# Side-chain replacements in a minibinder against glutamine amidotransferase-like protein 3A

The target is mitochondrial glutamine amidotransferase-like class 1 domain-containing protein 3A.

Target sequence: RRARGEGDCAQARPRPPRPRDPAVPAQHGGLQSSGGVQAGSDPRVRAAPRPAAAALGRVGALPARRPPRLRAAPGGQGRAGERTGAGRRRGRPPSPPPARGGPSPRRPLGPQTPSRRGPPASIPHHRGRWSARAGGPRDPATSPPSPPQVLSGCGVYDGTELHEASAILVHLSRGGAKVQIFAPDVPQMHVVDHAKGQPSEGETRNVLAESARIARGKIADLARLSAADHDAVIFPGGFGAAKNLSTFAVDGKDCKVDRDVERVLREFHGAGKPIGLCCIAPVLAAKVLRGVEVTVGHEQEEGGKWPHAGTAEVIKALGAKHRVAEVTEAHVDRRNKVVTTPAFMCDTELHLVHDGLGAMVREVLELAGH

Starting binder sequence: GLSPAERKILRKYEAWVAERGLDPLSFNSSMAFILAQMNSDDDDEDEDDSPAGRRRRADQLLRAFLEYRRRNR

Folding the sequences together gives this model.
């Protein structure tokens, strides 16, 4: 069974359809949303021509017009890109392992939350019954509360795991929530050229600026995130959680968490507002909220499916409790209102990771009163 | 160009993944190894355990693994 991914999680023999009433609202994403990215150790042997991850970076599906060729000179790093990373590799790694290490948190104040920081008209941010009062309560009537995501960059090796952040956005959108996004205004610990699979030494990037690429520009500095303004908060994974939101990728159990990340975790927890975390991000809660129950999946390696199983012992050393969960499940610490799911700590198919993130989002929204 | 220290690290890595049935070219495998090394209570007394030394070691591990992966397809 080295065919990891779906085959591992799914049972080997399909069960004939149960004789149950089908009026199912088809809510579970049995859809494979392109699964192609689950590629970590895809069991399919590789032909040399992996469809290029570089083709992905090339977004160029729309030269609708003949672009002037003058702008075609961004190859400043013209290293011979002989990226024949072909060979018999089993597809790309799916999801990031944890990374650690926010740099020391010296953070300038970045841009602010988009319009919310104006003088609010004395509103509760949870939505109340809004219709009666013209001025004060305006914004609650526009939406259910929206749990912001806290991002750590853009890219699995050096920032936020985009598939996880995107899946969370999808699940929130299906629930009618308007999503707000925050990230710290700090340097990235590493810059990795994802297409070449190598560090870009000498290059620097900013976590907030890179996270804005996921946020489509609608992002604010984490320093401005207040638990008073929101009903919950969600931290997707990616190595940026262990590199930029904390020093976990360098210091392990002795890590330090970014000042604003720690503040946000303590504020939401102290206000009794739920916190969702996935992939490696649960180590942030484990470090800051002693005694919290979290999951990063299984505690023992199983046929290549759980390469991070050893992280469960690190979570315990941080002062938290680890609970086992499948990739399609979320674990709920109801006392602390912390919801976690393994996501790409499991080497498996993207759609299974997507399902578990859906379970996490649903539990977070339910705990927040939705 | 891997240094002798980097080659020693990668031999440990290859043994570590083989013991666990992991794909040595998987990003997930390498990151799990790096995190395990940074949390290990091993007795290698040549390691610099200061904060700066740990950062340099993490940087070295990342560089070595990304280069290893690139060269081994």
């Amino acid at each position: 069974r080295r065919a990891r991914g779906e085959g591992d999680c799914a049972q080997a023999r399909p069960r004939p359809p149960r004789p149950r009433d089908p009026a199912v609202p088809a809510q579970h994403g049995g859809l494979q949303s392109s699964g192609g990215v689950q590629a970590g150790s895809d069991p399919r042997v590789r032909a040399a021509p992996r469809p290029a991850a570089a083709a992905l970076g090339r977004v160029g599906a729309l030269p609708a017009r003949r672009p002037p060729r003058l702008r075609a000179a961004p190859g400043g790093q013209g290293r011979a890109g002989e990226r024949t990373g072909a060979g018999r590799r089993r597809g790309r790694p799916p999801s990031p392992p944890p990374a650690r290490g926010g740099p020391s948190p010296r953070r300038p104040l970045g841009p602010q939350t988009p319009s919310r920081r104006g003088p609010p008209a004395s509103i509760p941010h949870h939505r109340g019954r809004w219709s009666a009062r013209a001025g004060g309560p305006r914004d609650p009537a526009t939406s259910p509360p929206s749990p912001p995501q806290v991002l750590s960059g853009c890219g699995v090796y050096d920032g936020t795991e985009l598939h996880e952040a995107s899946a969370i956005l999808v699940h929130l959108s299906r629930g009618g929530a308007k999503v707000q996004i925050f990230a710290p205004d700090v340097p990235q610990m590493h810059v990795v050229d994802h297409a070449k699979g190598q560090p870009s030494e000498g290059e620097t990037r900013n976590v907030l600026a890179e996270s804005a690429r996921i946020a489509r520009g609608k992002i604010a500095d984490l320093a401005r995130l207040s638990a008073a303004d929101h009903d919950a908060v969600i931290f997707p994974g990616g190595f940026g959680a262990a590199k930029n939101l904390s020093t976990f990728a360098v210091d392990g159990k002795d890590c330090k968490v970014d000042r604003d990340v720690e503040r946000v975790l303590r504020e939401f927890h102290g206000a009794g507002k739920p916190i969702g975390l996935c992939c490696i991000a649960p180590v942030l809660a484990a470090k800051v909220l002693r005694g919290v129950e979290v999951t990063v999946g299984h505690e023992q390696e199983e046929g290549g499916k759980w390469p991070h199983a050893g992280t469960a012992e690190v979570i315990k050393a941080l002062g938290a409790k680890h609970r086992v969960a499948e990739v399609t499940e979320a674990h709920v610490d109801r006392r602390n209102k912390v919801v976690t799911t393994p996501a790409f700590m499991c080497d498996t198919e993207l759609h299974l990771v997507h399902d578990g993130l859906g379970a996490m989002v649903r539990e977070v929204l339910e705990l927040a009163g939705h | 160009g891997l240094s002798p220290a980097e080659r020693k690290i990668l031999r440990k890595y290859e043994a570590w993944v083989a013991e666990r049935g992991l794909d040595p070219l998987s990003f997930n495998s390498s990151m799990a190894f790096i995190l395990a090394q940074m949390n290990s209570d091993d007795d290698d007394e040549d390691e610099d355990d200061s904060p700066a030394g740990r950062r340099r070691r993490a940087d070295q591990l990342l560089r070595a693994f990304l280069e290893y992966r690139r060269r081994n397809r």

All structures and outcomes here are computed predictions, with no laboratory measurement behind them.

## 1. Arg20Thr and Arg69Phe

In silico, Arg20Thr with Arg69Phe should lower affinity relative to the parent, here the starting binder. Arg20 in binder helix 1 only grazes target Glu301 and Gly304, as Arg69 in helix 3 does target Tyr157. The design cannot be placed reliably on the target, and such marginal contacts do not explain the loss.

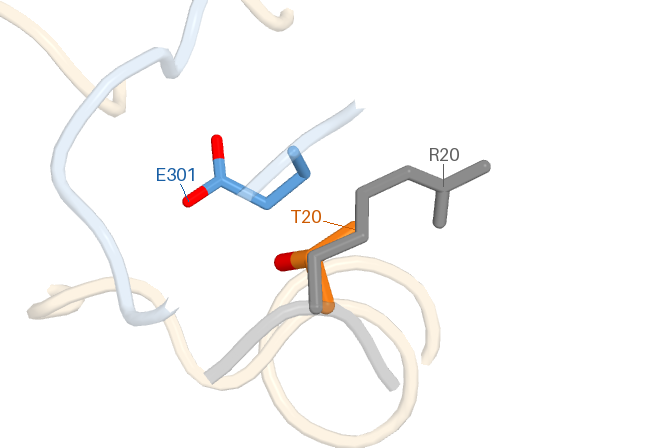
Arg20Thr laid onto the parent's pose near target Glu301, with the old side chain gray, the new one orange and target residues blue. Here and below, any dashes link polar atoms that lie close in one sampled model; the description keeps to bonds found in a majority of the models.

## 2. Phe27Tyr and Asp43Leu

The predicted binding call for Phe27Tyr with Asp43Leu is a large gain. In binder helix 2, Phe27 lies against target Tyr157 and Phe239, whereas tyrosine, in a shifted pose, meets Val156, Tyr157 and His194. Target Tyr157 also gains a hydrogen bond from binder Ser30 and packing from binder Leu62.

Position 43, in the binder's strand, makes no stable contact before or after. This points to the tyrosine, whose hydroxylated ring may suit a partly polar site, although neither replacement is isolated. Both are carried forward.

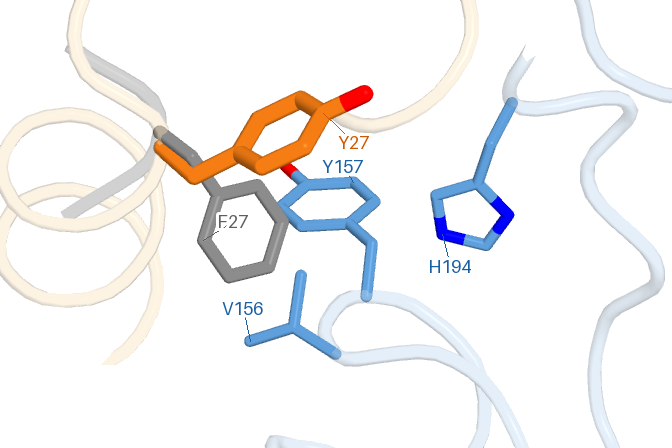
Phe27Tyr with target Val156, Tyr157 and His194, the old binder laid onto the new pose.

## 3. Met38Lys and Arg70Lys

If tested, Met38Lys with Arg70Lys should come out far behind the parent. Met38 in binder helix 2 rests on target Val250, while the lysine lies against Glu313 and Val314 in a different pose. Binder position 70 loses its contact with target Gln198. Putting a charge into a nonpolar contact is a plausible cause, but either replacement may contribute.

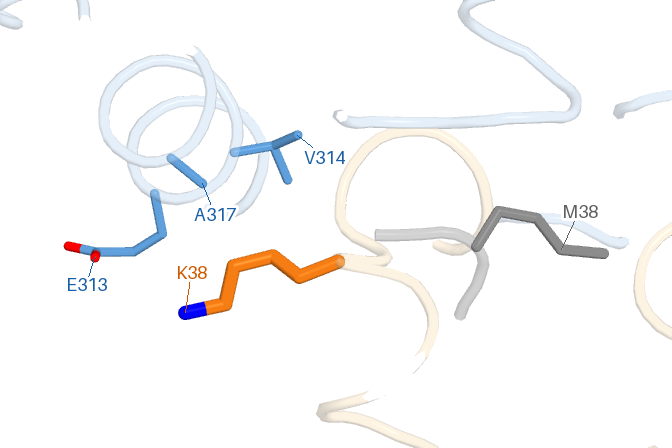
Met38Lys with target Glu313, Val314 and Ala317, the old binder laid onto the new pose.

## 4. Leu35Trp and Asp48His

Upon Leu35Trp and Asp48His, the complex is predicted to form far less readily. Leu35 in binder helix 2 sits against target Phe248, and the binder's loop residue Asp48 has no lasting partner. No reliable pose emerges. The indole may be too bulky for the space that leucine fills.

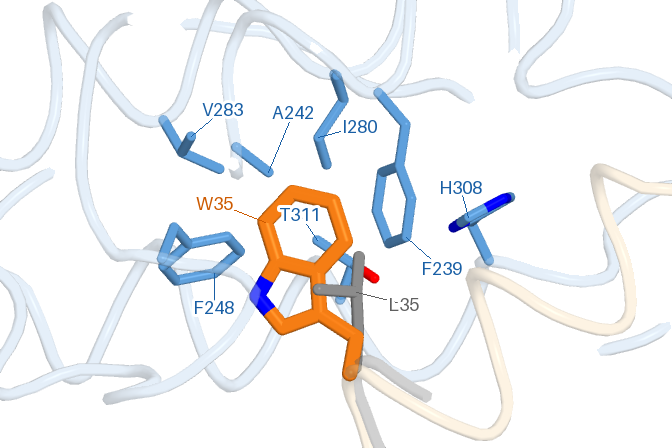
Leu35Trp laid onto the parent's pose among target residues including Phe239, Phe248 and Ile280.

## 5. Ala32Gln and Leu66Ile

Modelled binding under Ala32Gln and Leu66Ile is severely impaired. In the parent, Ala32 of helix 2 fits against target Pro307 and His308, and Leu66 of helix 3 covers target Val192 and Gly197 to Pro199. The new design's placement is uncertain. Glutamine may crowd its site, or β-branched isoleucine may fit less well than leucine.

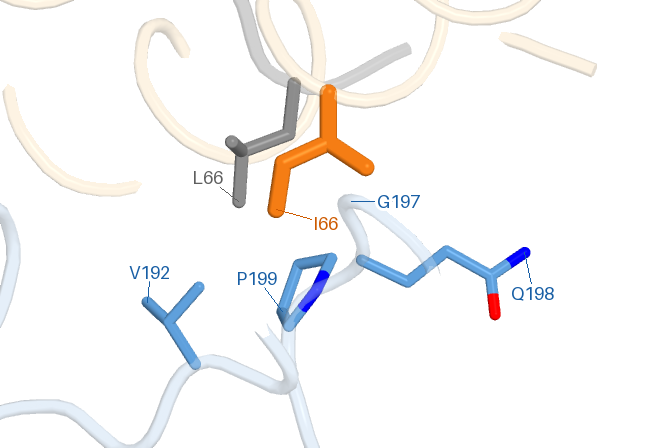
Leu66Ile laid onto the parent's pose beside target Val192, Gly197, Gln198 and Pro199.

## 6. Ile34His

Ile34His in the binder is expected to raise affinity. The isoleucine, in helix 2, only brushes target Tyr157 and Ala249. Histidine lies against target Phe239 and Ala249 and hydrogen-bonds to the Ala249 backbone, so a ring that both packs and bonds probably suits this site. As the pose shifts, binder Arg55 gains packing with target Met189, and binder Asn28 leaves target Pro307. This design becomes the parent.

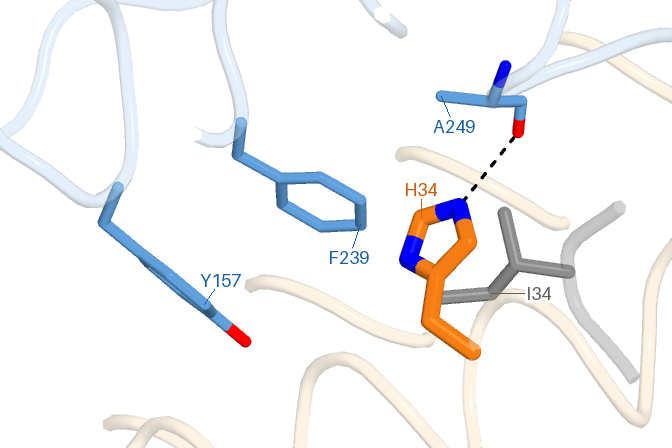
Ile34His with target Tyr157, Phe239 and Ala249.

## 7. Ala32Leu and Gln37Met

In silico, Ala32Leu with Gln37Met should lower affinity. Binder Leu32 keeps target His308 but exchanges Pro307 for Met345, and binder position 37 loses its backbone hydrogen bond to target Arg88. The shifted pose also breaks the bonds from binder Asn39 and Asp41 to target Lys253. Extra bulk at position 32 may displace helix 2, though its effect is not isolated.

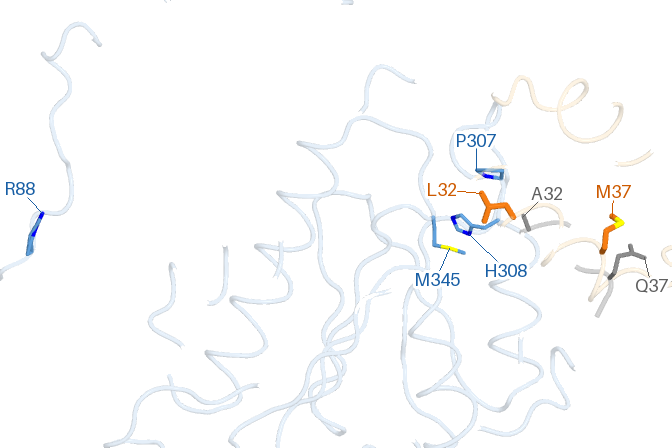
Ala32Leu and Gln37Met with target Arg88, Pro307, His308 and Met345.

## 8. Leu62Lys

The computed binding call for Leu62Lys is a large loss. Leu62 in binder helix 3 nestles among target Tyr157, His190 and Pro199. Lysine gives these up for a salt bridge with target Glu201, while binder Arg63 loses its own bridge to that residue. Nonpolar packing thus appears to be sacrificed merely to swap one ion pair for another.

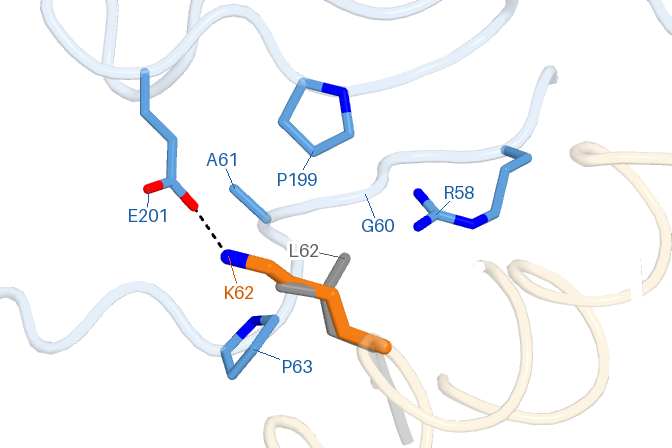
Leu62Lys with target residues including Pro199 and Glu201, the old binder laid onto the new pose.

## 9. Ala32Asp and Asp49His

If tested, Ala32Asp with Asp49His should fall far behind the parent. No dependable pose is obtained. Binder Asp49 only skims target Arg88, so the likelier cause is the charge introduced where binder Ala32 meets target Pro307 and His308.

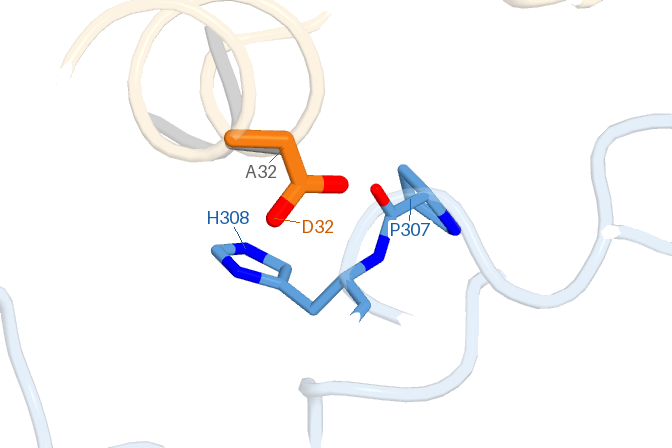
Ala32Asp laid onto the parent's pose beside target Pro307 and His308.

## 10. Leu43Asp and Ala58Asn

With Leu43Asp and Ala58Asn, the complex is predicted to form less readily. The parent's Leu43 touches target Gly87, a contact that aspartate loses. Ala58 in binder helix 3 lies just within reach of target Met189, His190, Ala249 and Val250, while asparagine rests on Val250 in a different pose. Lost packing or new crowding could be responsible.

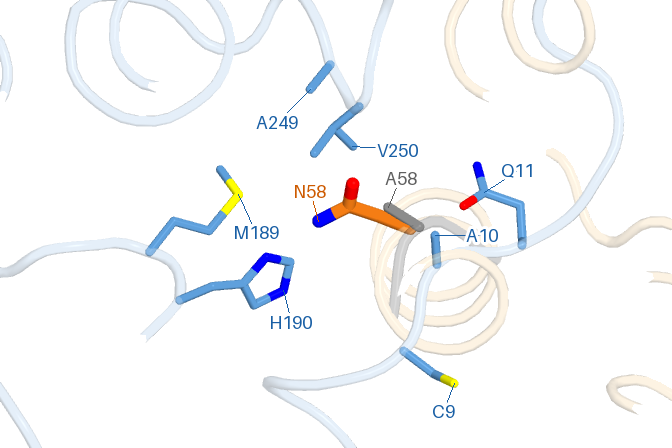
Ala58Asn with target residues including Met189, His190, Ala249 and Val250, the old binder laid onto the new pose.

## 11. Ala32Val and Leu62His

Predicted binding under Ala32Val and Leu62His is greatly impaired. The binder docks differently, with its Val32 retaining target His308 but not Pro307. Binder His62 keeps target Pro199 and hydrogen-bonds to Glu201, but leaves Tyr157 and His190. As with lysine, a polar contact seems a poor substitute for leucine's packing, although valine may share the blame.

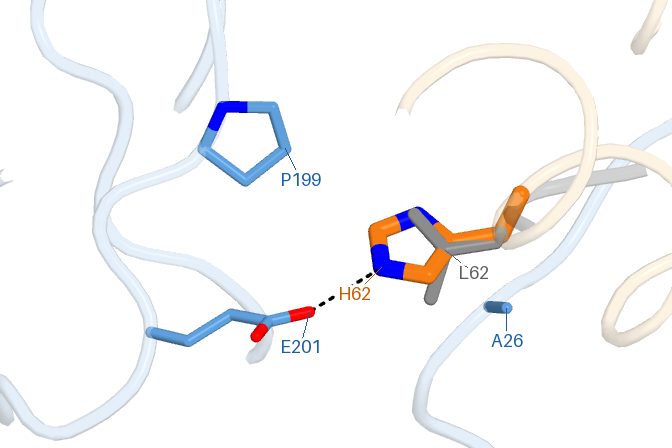
Leu62His with target Ala26, Pro199 and Glu201, the old binder laid onto the new pose.

## 12. Phe65Thr

Phe65Thr in binder helix 3 is expected to leave affinity about intact. Phenylalanine leans on target Tyr157, which threonine scarcely reaches. In the shifted pose, binder Ser30 and Met31 also lose contacts with Tyr157, while binder Tyr27 and Asn28 gain hydrogen bonds to target His194 and His308, respectively. These changes may cancel, and the parent is retained.

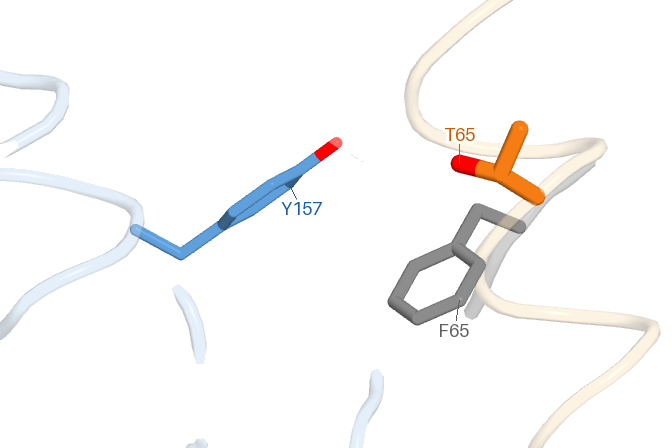
Phe65Thr with target Tyr157, the old binder laid onto the new pose.

## 13. Arg57His

In silico, Arg57His should not appreciably alter affinity. Arg57 in binder helix 3 lies near the like charge of target Arg88, whereas histidine has no persistent partner in a different pose. Removing the apparent repulsion brings no evident benefit, and the replacement is not kept.

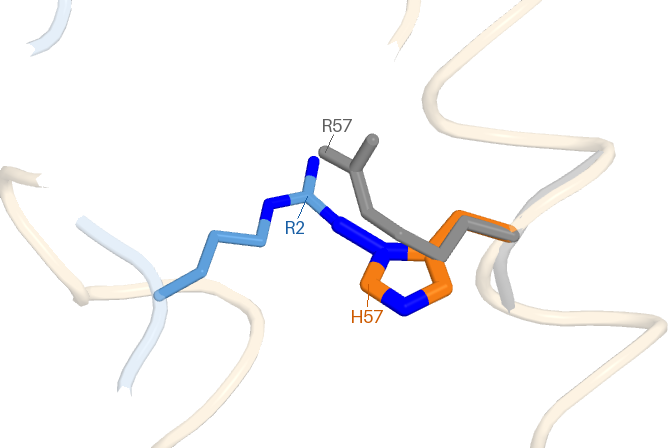
Arg57His with target Arg2, the old binder laid onto the new pose.

## 14. Leu66Thr

The predicted binding call for Leu66Thr is a large loss. Binder Leu66 spans target Tyr157, Val192 and Gly197 to Pro199, of which threonine retains only Gln198. The pose shifts, and binder His34 loses its packing against target Phe239 and Ala249. Threonine is probably too short and polar to cover the patch.

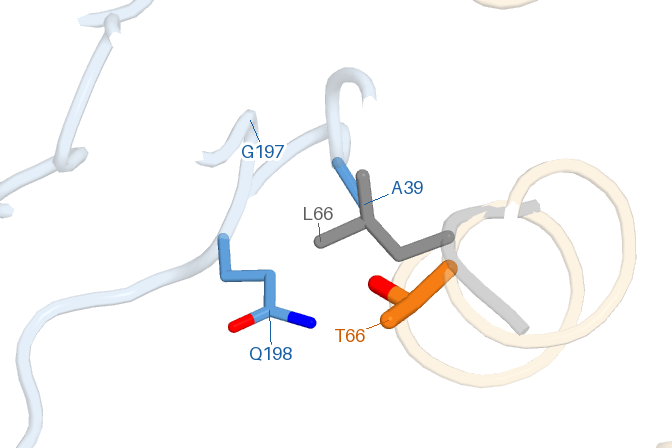
Leu66Thr with target Ala39, Gly197 and Gln198, the old binder laid onto the new pose.

## 15. Ser30Gly and Asp42Glu

If tested, Ser30Gly with Asp42Glu should come out ahead of the parent. Binder position 30 loses its side chain but still hydrogen-bonds to target Tyr157, now through its backbone, as does binder Met31. In the binder's strand, Asp42 contacts target Thr84 and Gly85, whereas Glu42 lies against Ala12 and Arg13 in the shifted pose.

Glycine may let helix 2 approach more closely, and the longer glutamate may suit the target's arginine-rich N-terminal segment. Their effects cannot be separated, and both are carried forward.

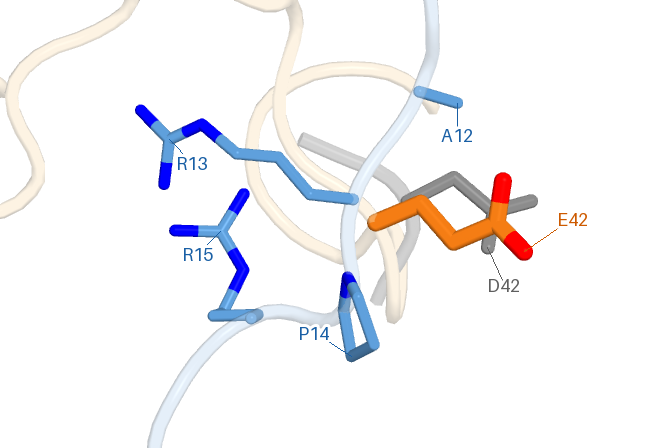
Asp42Glu with target Ala12, Arg13, Pro14 and Arg15, the old binder laid onto the new pose.

## 16. Leu66Phe

Upon Leu66Phe, the complex is predicted to form about as readily. Phenylalanine preserves leucine's contacts with target Val192 and Gly197 to Pro199, and adds Tyr157. Binder Asn28 meanwhile loses hydrogen bonds to target His308 and Asp347, perhaps offsetting the added packing. The parent is retained.

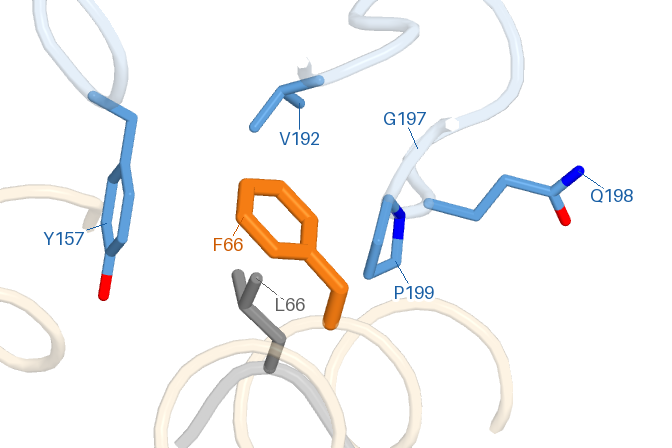
Leu66Phe with target Tyr157, Val192, Gly197, Gln198 and Pro199.

## The best design and what the predictions favor

Design 15 is the best overall and is predicted to bind far better than the start. It carries Phe27Tyr, Ser30Gly, Ile34His, Asp42Glu and Asp43Leu.

Final sequence: GLSPAERKILRKYEAWVAERGLDPLSYNSGMAFHLAQMNSDELDEDEDDSPAGRRRRADQLLRAFLEYRRRNR

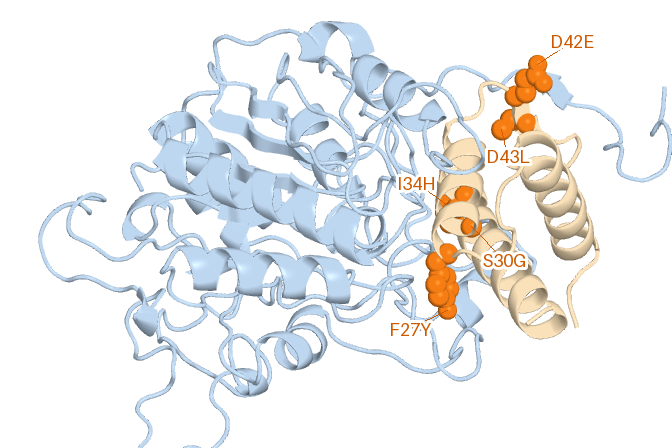
The whole final complex, with the target pale blue, the binder pale orange and side chains that differ from the start as orange spheres.

Along binder helix 2, the predictions favor histidine at 34, against target Phe239 and Ala249. Paired replacements also support, less directly, tyrosine at 27 and glycine at 30 beside target Tyr157, alanine at 32 against Pro307 and His308, leucine at 35 on Phe248, and methionine at 38 on Val250.

On binder helix 3, they favor substantial nonpolar side chains facing the target surface around Val192 and Pro199: leucine at 62, and leucine or phenylalanine at 66. Positions 57 and 65 tolerate the replacements tried. Between these helices, an acidic binder stretch that includes Glu42 and the nonpolar Leu43 runs along target Arg13, Arg15 and Arg18.

The predictions most clearly disfavor lysine at binder position 62 and threonine at 66. With the caution due to paired replacements, they also argue against histidine at 62, tryptophan at 35, lysine at 38 and side chains larger than alanine at 32.